# Substitutions in a nanobody against a cupin domain protein

Target, a cupin domain-containing protein from Actinomycetota: MSPVVPIAARRRHETPAGVMTTLASPTLGATTRLSLWEVAMAAGASGPLHTIDSEQIWTLFEGEIAITVGERREVLRPGDTLAVAGGVGRQVQATTDARLLVCGNGDAVASVPGQPTPLGTPPWIA

Starting binder, a 114-residue nanobody: QVQLVETGGGLVQPGGSLRLSCTASGFILSLLNTTWYRQAPGKQRELVAVISSVDGKTNYTDSVRGRFTISRDNTKNMVYLQMNSLKPEDTAVYYCNVDFGDSWGQGTQVTVSS

Folding the sequences together gives this model.
């Protein structure tokens, strides 16, 4: 069997903040540790303030987003890449329709700052 | 647009039970981790329970562990919070939400008083 995950096999999750499409993960393809997913956000969409317990790499390939990481606000344009450390609060706002790739650990745990009970692993990461 | 609707609140005596229900329009709850929060007057909103969409495992804040149970009925697109052994400190407006939900429904009031 081919180890390729074809485009038709991608797994899609709609969330209030945007559409998450898994390209590869521990449950989709042959990864042991890493997940790769696409985020599509409509202009004006905003994600929640949250943390992830491990590092992620964010690469924007369409549109424009602003991401707040800790107390810093960064604007990403097509081709820009940002590494986001584990444990730091982050919040994303799309100023245009936007599409980005995110890579991170497949067992990553999301939390809401100030809440001791974690949300768990997002299903598009797992 | 995702809309979340909470029902099942009411007035109950200490030691009593209630079951809250969470429904969503335009969305399948089983696809995302689903949470219950509560907010008492003058306090910040507190996450009380979560059920994983990945493996169905549940977690709870310490003050409700052993008394509250979150569960899911995928055929009805519903998530529940069974609240047993209710105490006056459980008095709050209860809200459900999903992964990356940034809006809140009206909530459902739970009042525990003697």
């Amino acid at each position: 069997m081919s180890p390729v995950v074809p485009i038709a096999a991608r797994r899609r999750h709609e969330t209030p903040a945007g559409v998450m499409t898994t390209l590869a993960s521990p449950t989709l393809g042959a990864t042991t540790r890493l997940s790769l997913w696409e985020v599509a956000m409509a202009a004006g969409a905003s994600g929640p303030l949250h943390t992830i317990d491990s590092e992620q790499i964010w690469t924007l390939f369409e549109g424009e987003i602003a991401i707040t990481v800790g107390e810093r606000r960064e604007v990403l344009r097509p081709g820009d890449t940002l590494a986001v450390a584990g444990g730091v609060g982050r919040q994303v706002q799309a100023t245009t329709d936007a599409r980005l790739l995110v890579c991170g650990n497949g067992d990553a745990v999301a939390s809401v700052p100030g809440q001791p009970t974690p949300l768990g692993t997002p299903p598009w990461i797992a | 647009q995702v809309q979340l609707v909470e029902t099942g609140g009411g007035l109950v005596q200490p030691g009593g039970s209630l079951r809250l229900s969470c429904t969503a329009s335009g969305f399948i709850l089983s696809l995302l981790n689903t949470t219950w929060y509560r907010q008492a007057p003058g306090k910040q909103r507190e996450l009380v329970a979560v059920i994983s969409s990945v493996d169905g495992k549940t977690n709870y804040t310490d003050s409700v562990r052993g008394r509250f149970t979150i569960s899911r009925d995928n055929t009805k697109n519903m998530v529940y919070l069974q609240m047993n052994s209710l105490k006056p400190e459980d008095t709050a407006v209860y809200y459900c939400n999903v992964d990356f939900g940034d809006s809140w429904g009206q909530g459902t009031q739970v009042t525990v008083s003697s």

The site is mostly loops. Binder F100, in CDR3, sits among target A17, M20, P48, H50 and W124. CDR1 reaches the target strand at E14 and T15 and, with CDR2 and the framework, meets the proline-rich target stretch from Q115 to A126.

Numbering is sequential along each chain, not an antibody scheme. The structures and binding effects, however plausible, are computed rather than measured. Each step modifies the reference, the best design so far.

## Step 1: L31->F + N33->G

Predicted binding under these substitutions is severely impaired. In CDR1, L31 grazes target H13 and P123, while N33 hydrogen-bonds to the target backbone at L119 and T121. Glycine has no side chain for such bonds, and phenylalanine may crowd the site, but the variant cannot be reliably placed.

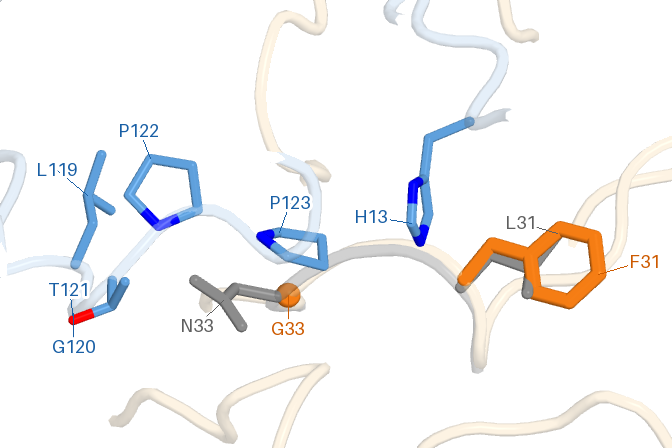
L31->F + N33->G overlaid on the reference pose, with old side chains gray, new ones orange, and target H13 and L119 to P123 blue. Only one of the repeated predictions is pictured each time, with dashes for its possible hydrogen bonds; the description keeps to bonds found in a majority of the models.

## Step 2: V54->D + D102->N

This variant, set against the reference, is a weaker predicted binder. V54 in CDR2 rests against target P123 and A126, whereas aspartate only brushes A126, suggesting that charge suits this nonpolar patch poorly. In CDR3, N102 gains a hydrogen bond to the target S46 backbone and contact with P48. The pose shifts, however, and binder F100 trades target A17 and M20 for A110 and L119.

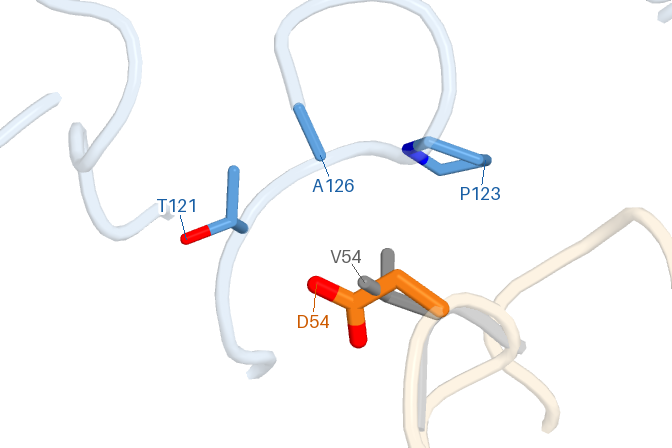
V54->D beside target T121, P123 and A126.

## Step 3: S53->N + F100->Y

Judged against the reference, this variant's modelled hold is far looser. N53 in CDR2 settles against target P123, which binder V54 loses. Y100 keeps the same partners as phenylalanine. Burying its hydroxyl may be costly, but the contacts do not explain so large a drop.

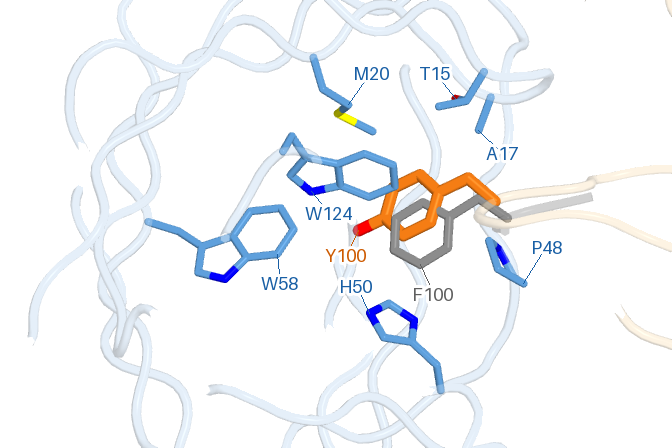
F100->Y among target A17, M20, P48, H50 and W124.

## Step 4: L32->E + F100->M

Built from the reference, this variant is predicted to be much the weaker binder. It has no dependable pose. L32 in CDR1 lies near target E14 and W124, where glutamate could suffer repulsion or burial, and methionine removes the aromatic ring from the F100 pocket. Either could be responsible.

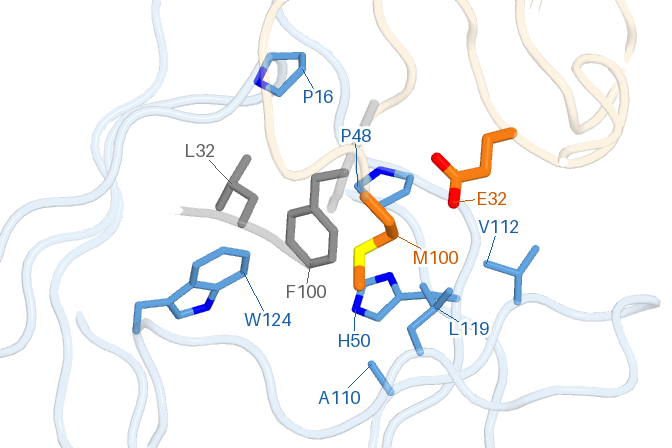
L32->E + F100->M with target P16, P48, H50 and W124.

## Step 5: N59->L + D102->N

Here predicted binding is essentially unaffected. CDR2 position 59 exchanges target T117 for P118. D102 only skims target P16 and S46, while N102 again bonds to the S46 backbone. The effects may be small or may cancel, and neither substitution is kept.

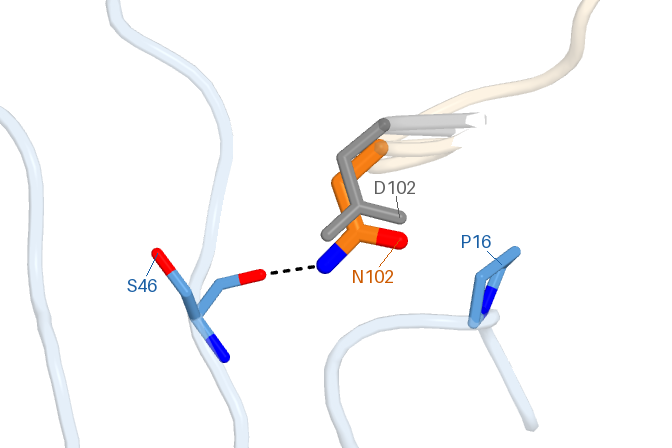
D102->N beside target P16 and S46.

## Step 6: L31->F + G101->S

As a result of this pair, computed affinity falls sharply. L31 lightly meets target H13 and P123, and G101 in CDR3 grazes target P16. Both replacements add bulk, but without a trustworthy pose neither can be singled out.

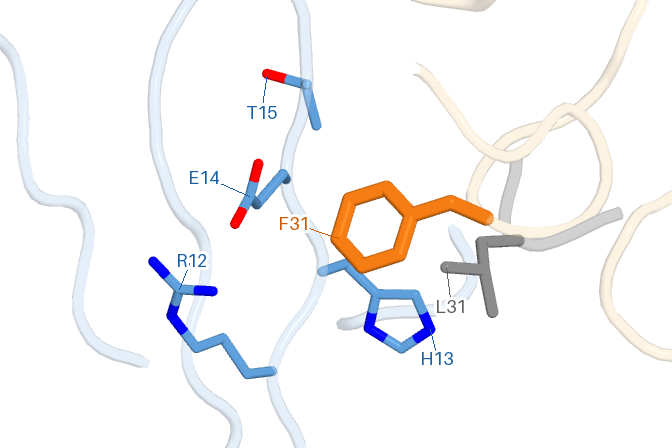
L31->F overlaid on the reference pose near target R12 to T15.

## Step 7: T35->Y + G101->Y

Binding under these substitutions is predicted to be greatly impaired. T35 in CDR1 just reaches target L119, as G101 does target P16. The tyrosines may be too large for those spaces, though the variant's placement is too uncertain to tell.

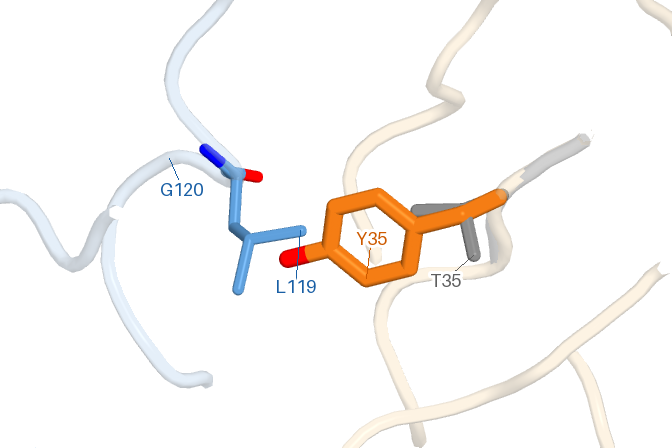
T35->Y overlaid on the reference pose near target L119 and G120.

## Step 8: D99->G + G101->D

Set against the reference, this variant is a far weaker binder in the prediction. No reliable pose emerges. Glycine removes the CDR3 side chain that leans on target W124, and aspartate puts charge near target P16. Moving a glycine could also reshape the loop around binder F100.

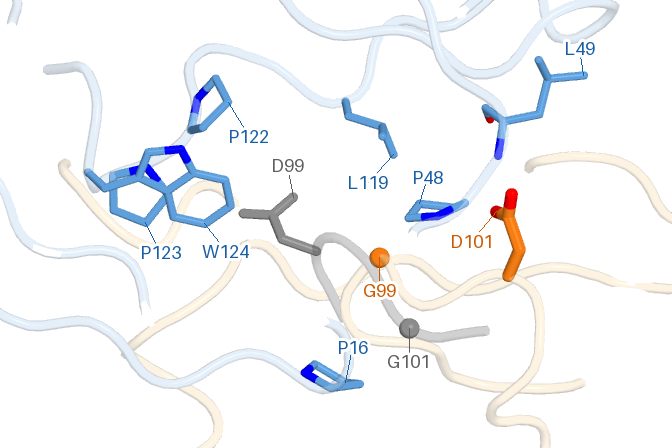
D99->G + G101->D overlaid on the reference pose near target P16, P48 and W124.

## Step 9: S53->V + D102->N

Judged against the reference, this variant's predicted hold is firmer. Valine nestles against target P123, which serine only brushes, a natural match of nonpolar surfaces. N102 bonds to the target S46 backbone and lies against P48. Since N102 brings no net gain in steps 2 and 5, valine probably contributes, though it is not tested alone. This variant becomes the reference.

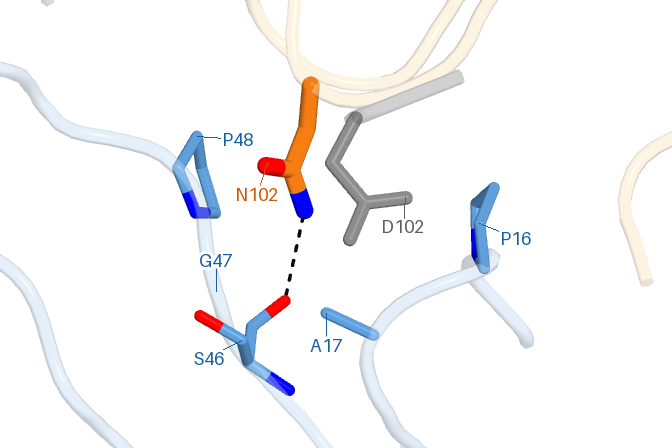
D102->N beside target S46, G47 and P48.

## Step 10: L31->F + S103->N

Built from the new reference, this variant is expected to bind far more weakly. L31 lies at the edge of target H13 and P123, and S103 in CDR3 skims target P16. Every variant containing F31 lacks a credible pose, which casts suspicion on the ring without isolating it.

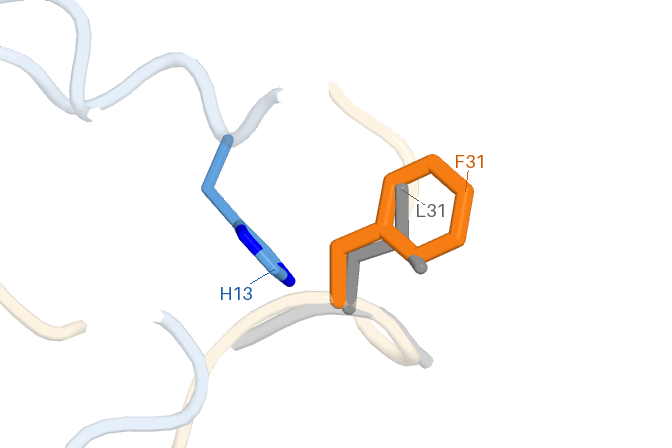
L31->F overlaid on the reference pose beside target H13.

## Step 11: V53->S + V54->G

Here modelled binding is diminished. Serine keeps the contact with target P123, but glycine gives up V54's contacts with target P123 and A126. Framework V2 also loses target P16. As in step 2, the result suggests that nonpolar bulk at position 54 is useful.

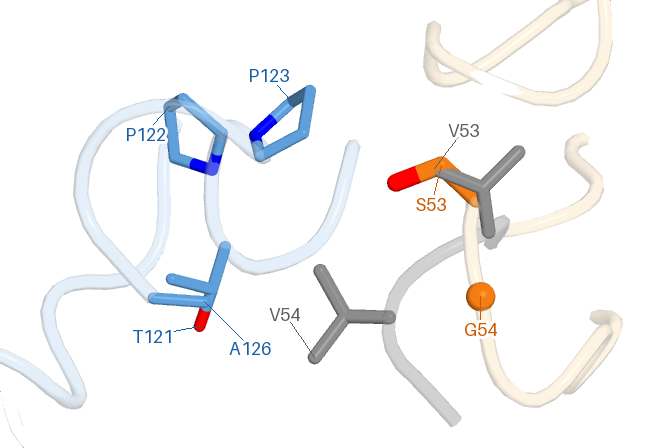
V53->S + V54->G beside target T121 to P123 and A126.

## Step 12: N33->L + S103->F

With this pair, predicted affinity roughly holds. L33 replaces hydrogen bonds to the target backbone with nonpolar contact at L119 and P123, and F103 covers target P16 more closely than serine. Meanwhile, binder V54 loses target P123, and binder T61 loses a backbone hydrogen bond to target T117. Gains and losses appear to balance, and the reference stays.

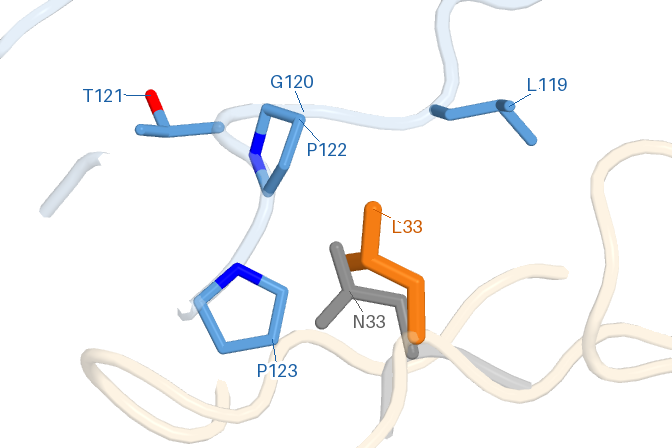
N33->L along target L119 to P123.

## Step 13: L32->D + N59->F

Computed binding under this pair is heavily impaired. The variant cannot be placed with confidence, so the effect of replacing N59 beside target T117 is unclear. As in step 4, an acid replaces L32 near target E14 and W124, making repulsion or charge burial plausible.

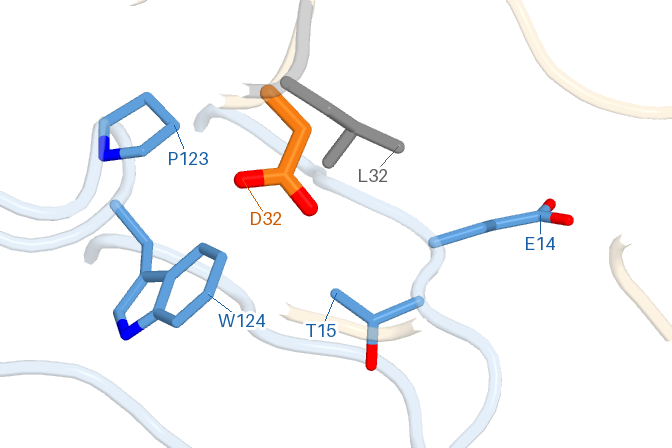
L32->D overlaid on the reference pose near target E14, T15, P123 and W124.

## Step 14: L31->I + V54->F

This variant, set against the reference, is a much weaker predicted binder. I31 remains peripheral, and F54 keeps target A126 but loses P123. Binder N102 gains target P16, while binder F27 leaves target E14 to P16. Both replacements are hydrophobic, so shape probably matters.

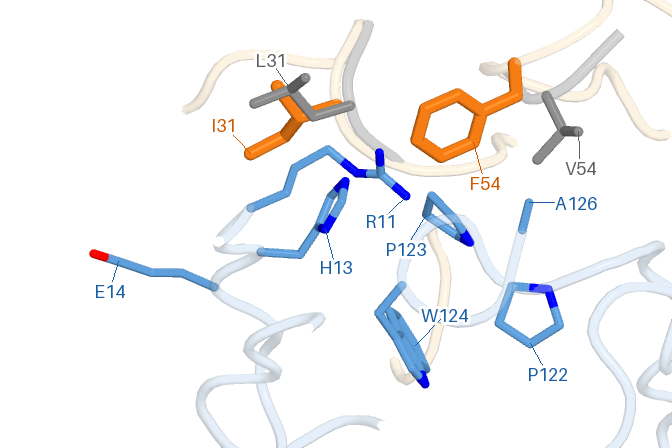
L31->I + V54->F with target H13, E14, P123 and A126.

## Step 15: F100->I + N102->K

Against the reference, this variant's computed hold is far looser. The pose changes. F100 by now contacts target P48, H50, A110, L119 and W124, and isoleucine retains all but W124. K102 abandons target S46 and P48 for glancing contact with L119 and P123. Losing the ring, the hydrogen bond to S46, or both may account for the drop.

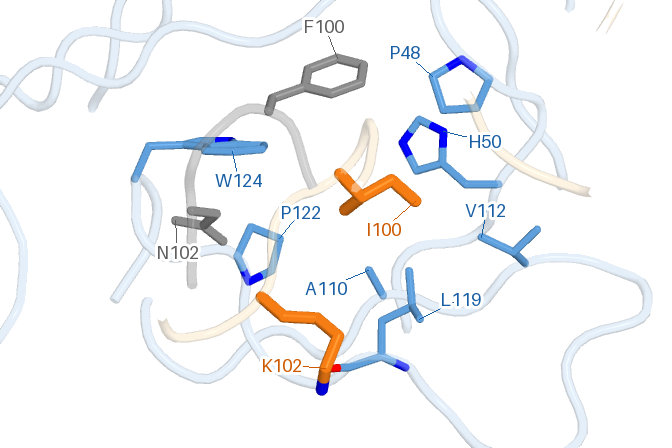
F100->I + N102->K near target P48, H50, L119 and W124, with the reference overlaid on the new pose.

## Step 16: I28->P + G101->S

Built from the reference, this variant is the stronger predicted binder. CDR1 position 28 has no lasting target contact before or after, so proline may act through loop shape. S101 rests on target P16, which glycine no longer steadily reaches. Binder L32 and F100 gain target T15, and binder T35 gains target L119, although binder F27 loses target E14 to P16. Serine's presence here suggests that step 6 suffers from F31 or its different background. Both substitutions carry forward.

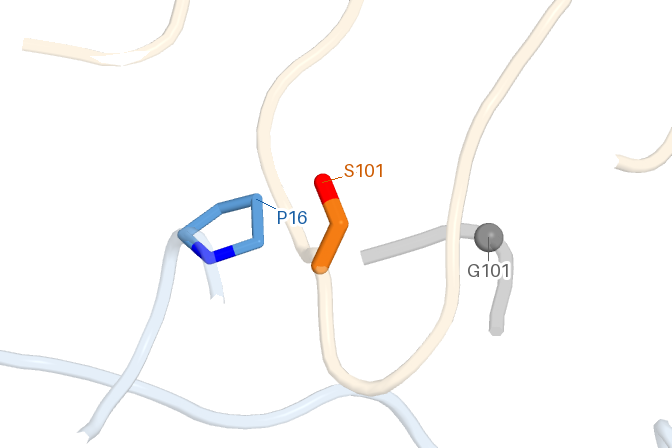
G101->S beside target P16, with the previous binder overlaid on the new pose.

## Step 17: F27->L + L31->K

As a result of this pair, predicted affinity increases. L27 lies along target E14, T15 and P16, restoring the contact that F27 has lost, perhaps because leucine better fits the proline-containing CDR1. K31, like leucine, only grazes target H13 and P123. Its charge might complement nearby target E14, but no salt bridge appears. Both substitutions are kept.

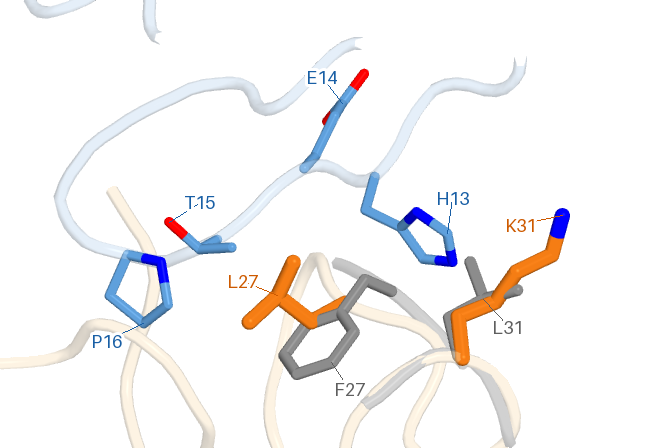
F27->L + L31->K along target H13 to P16.

## The resulting design

The best design, from step 17: QVQLVETGGGLVQPGGSLRLSCTASGLPLSKLNTTWYRQAPGKQRELVAVISVVDGKTNYTDSVRGRFTISRDNTKNMVYLQMNSLKPEDTAVYYCNVDFSNSWGQGTQVTVSS

It carries F27->L + I28->P + L31->K + S53->V + G101->S + D102->N. It is predicted to bind far better than the start, with a confidently modelled interface.

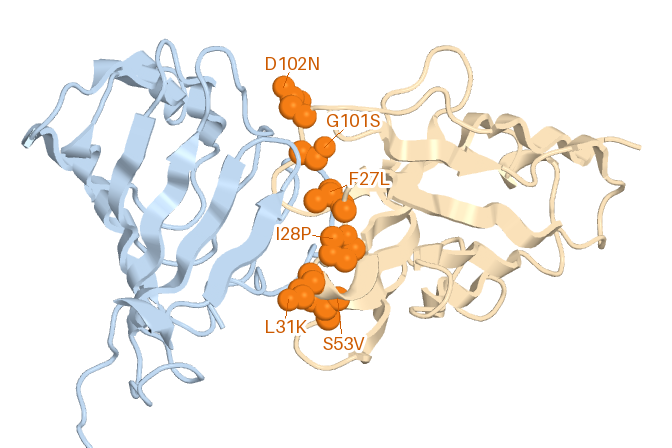
The final complex, with the target pale blue, the binder pale orange and the substituted side chains as orange spheres.

## What this target wants

The predictions favor phenylalanine at binder position 100, surrounded by target residues including M20, M41, P48, V92 and W124, with its backbone hydrogen-bonded to target T15 and A17. Around it, binder D99 meets target W124, a small S101 meets target P16, and a neutral N102 hydrogen-bonds to target S46.

Elsewhere they favor moderately sized aliphatic side chains: binder L27 and L32 around target T15, and binder V50, V53 and V54 along target L119, P123 and A126. The framework backbone at R45, L47 and Y60 bonds to target Q115 or T117. Proline fits at binder position 28 and lysine at 31, while 33 and 59 tolerate leucine in the pairs tried.

The predictions disfavor binders with acids at 32 or 54, phenylalanine at 31, glycine or phenylalanine at 54, tyrosine or aspartate at 101, or any tested replacement of F100. All substitutions come in pairs, so these single-position preferences remain inferences.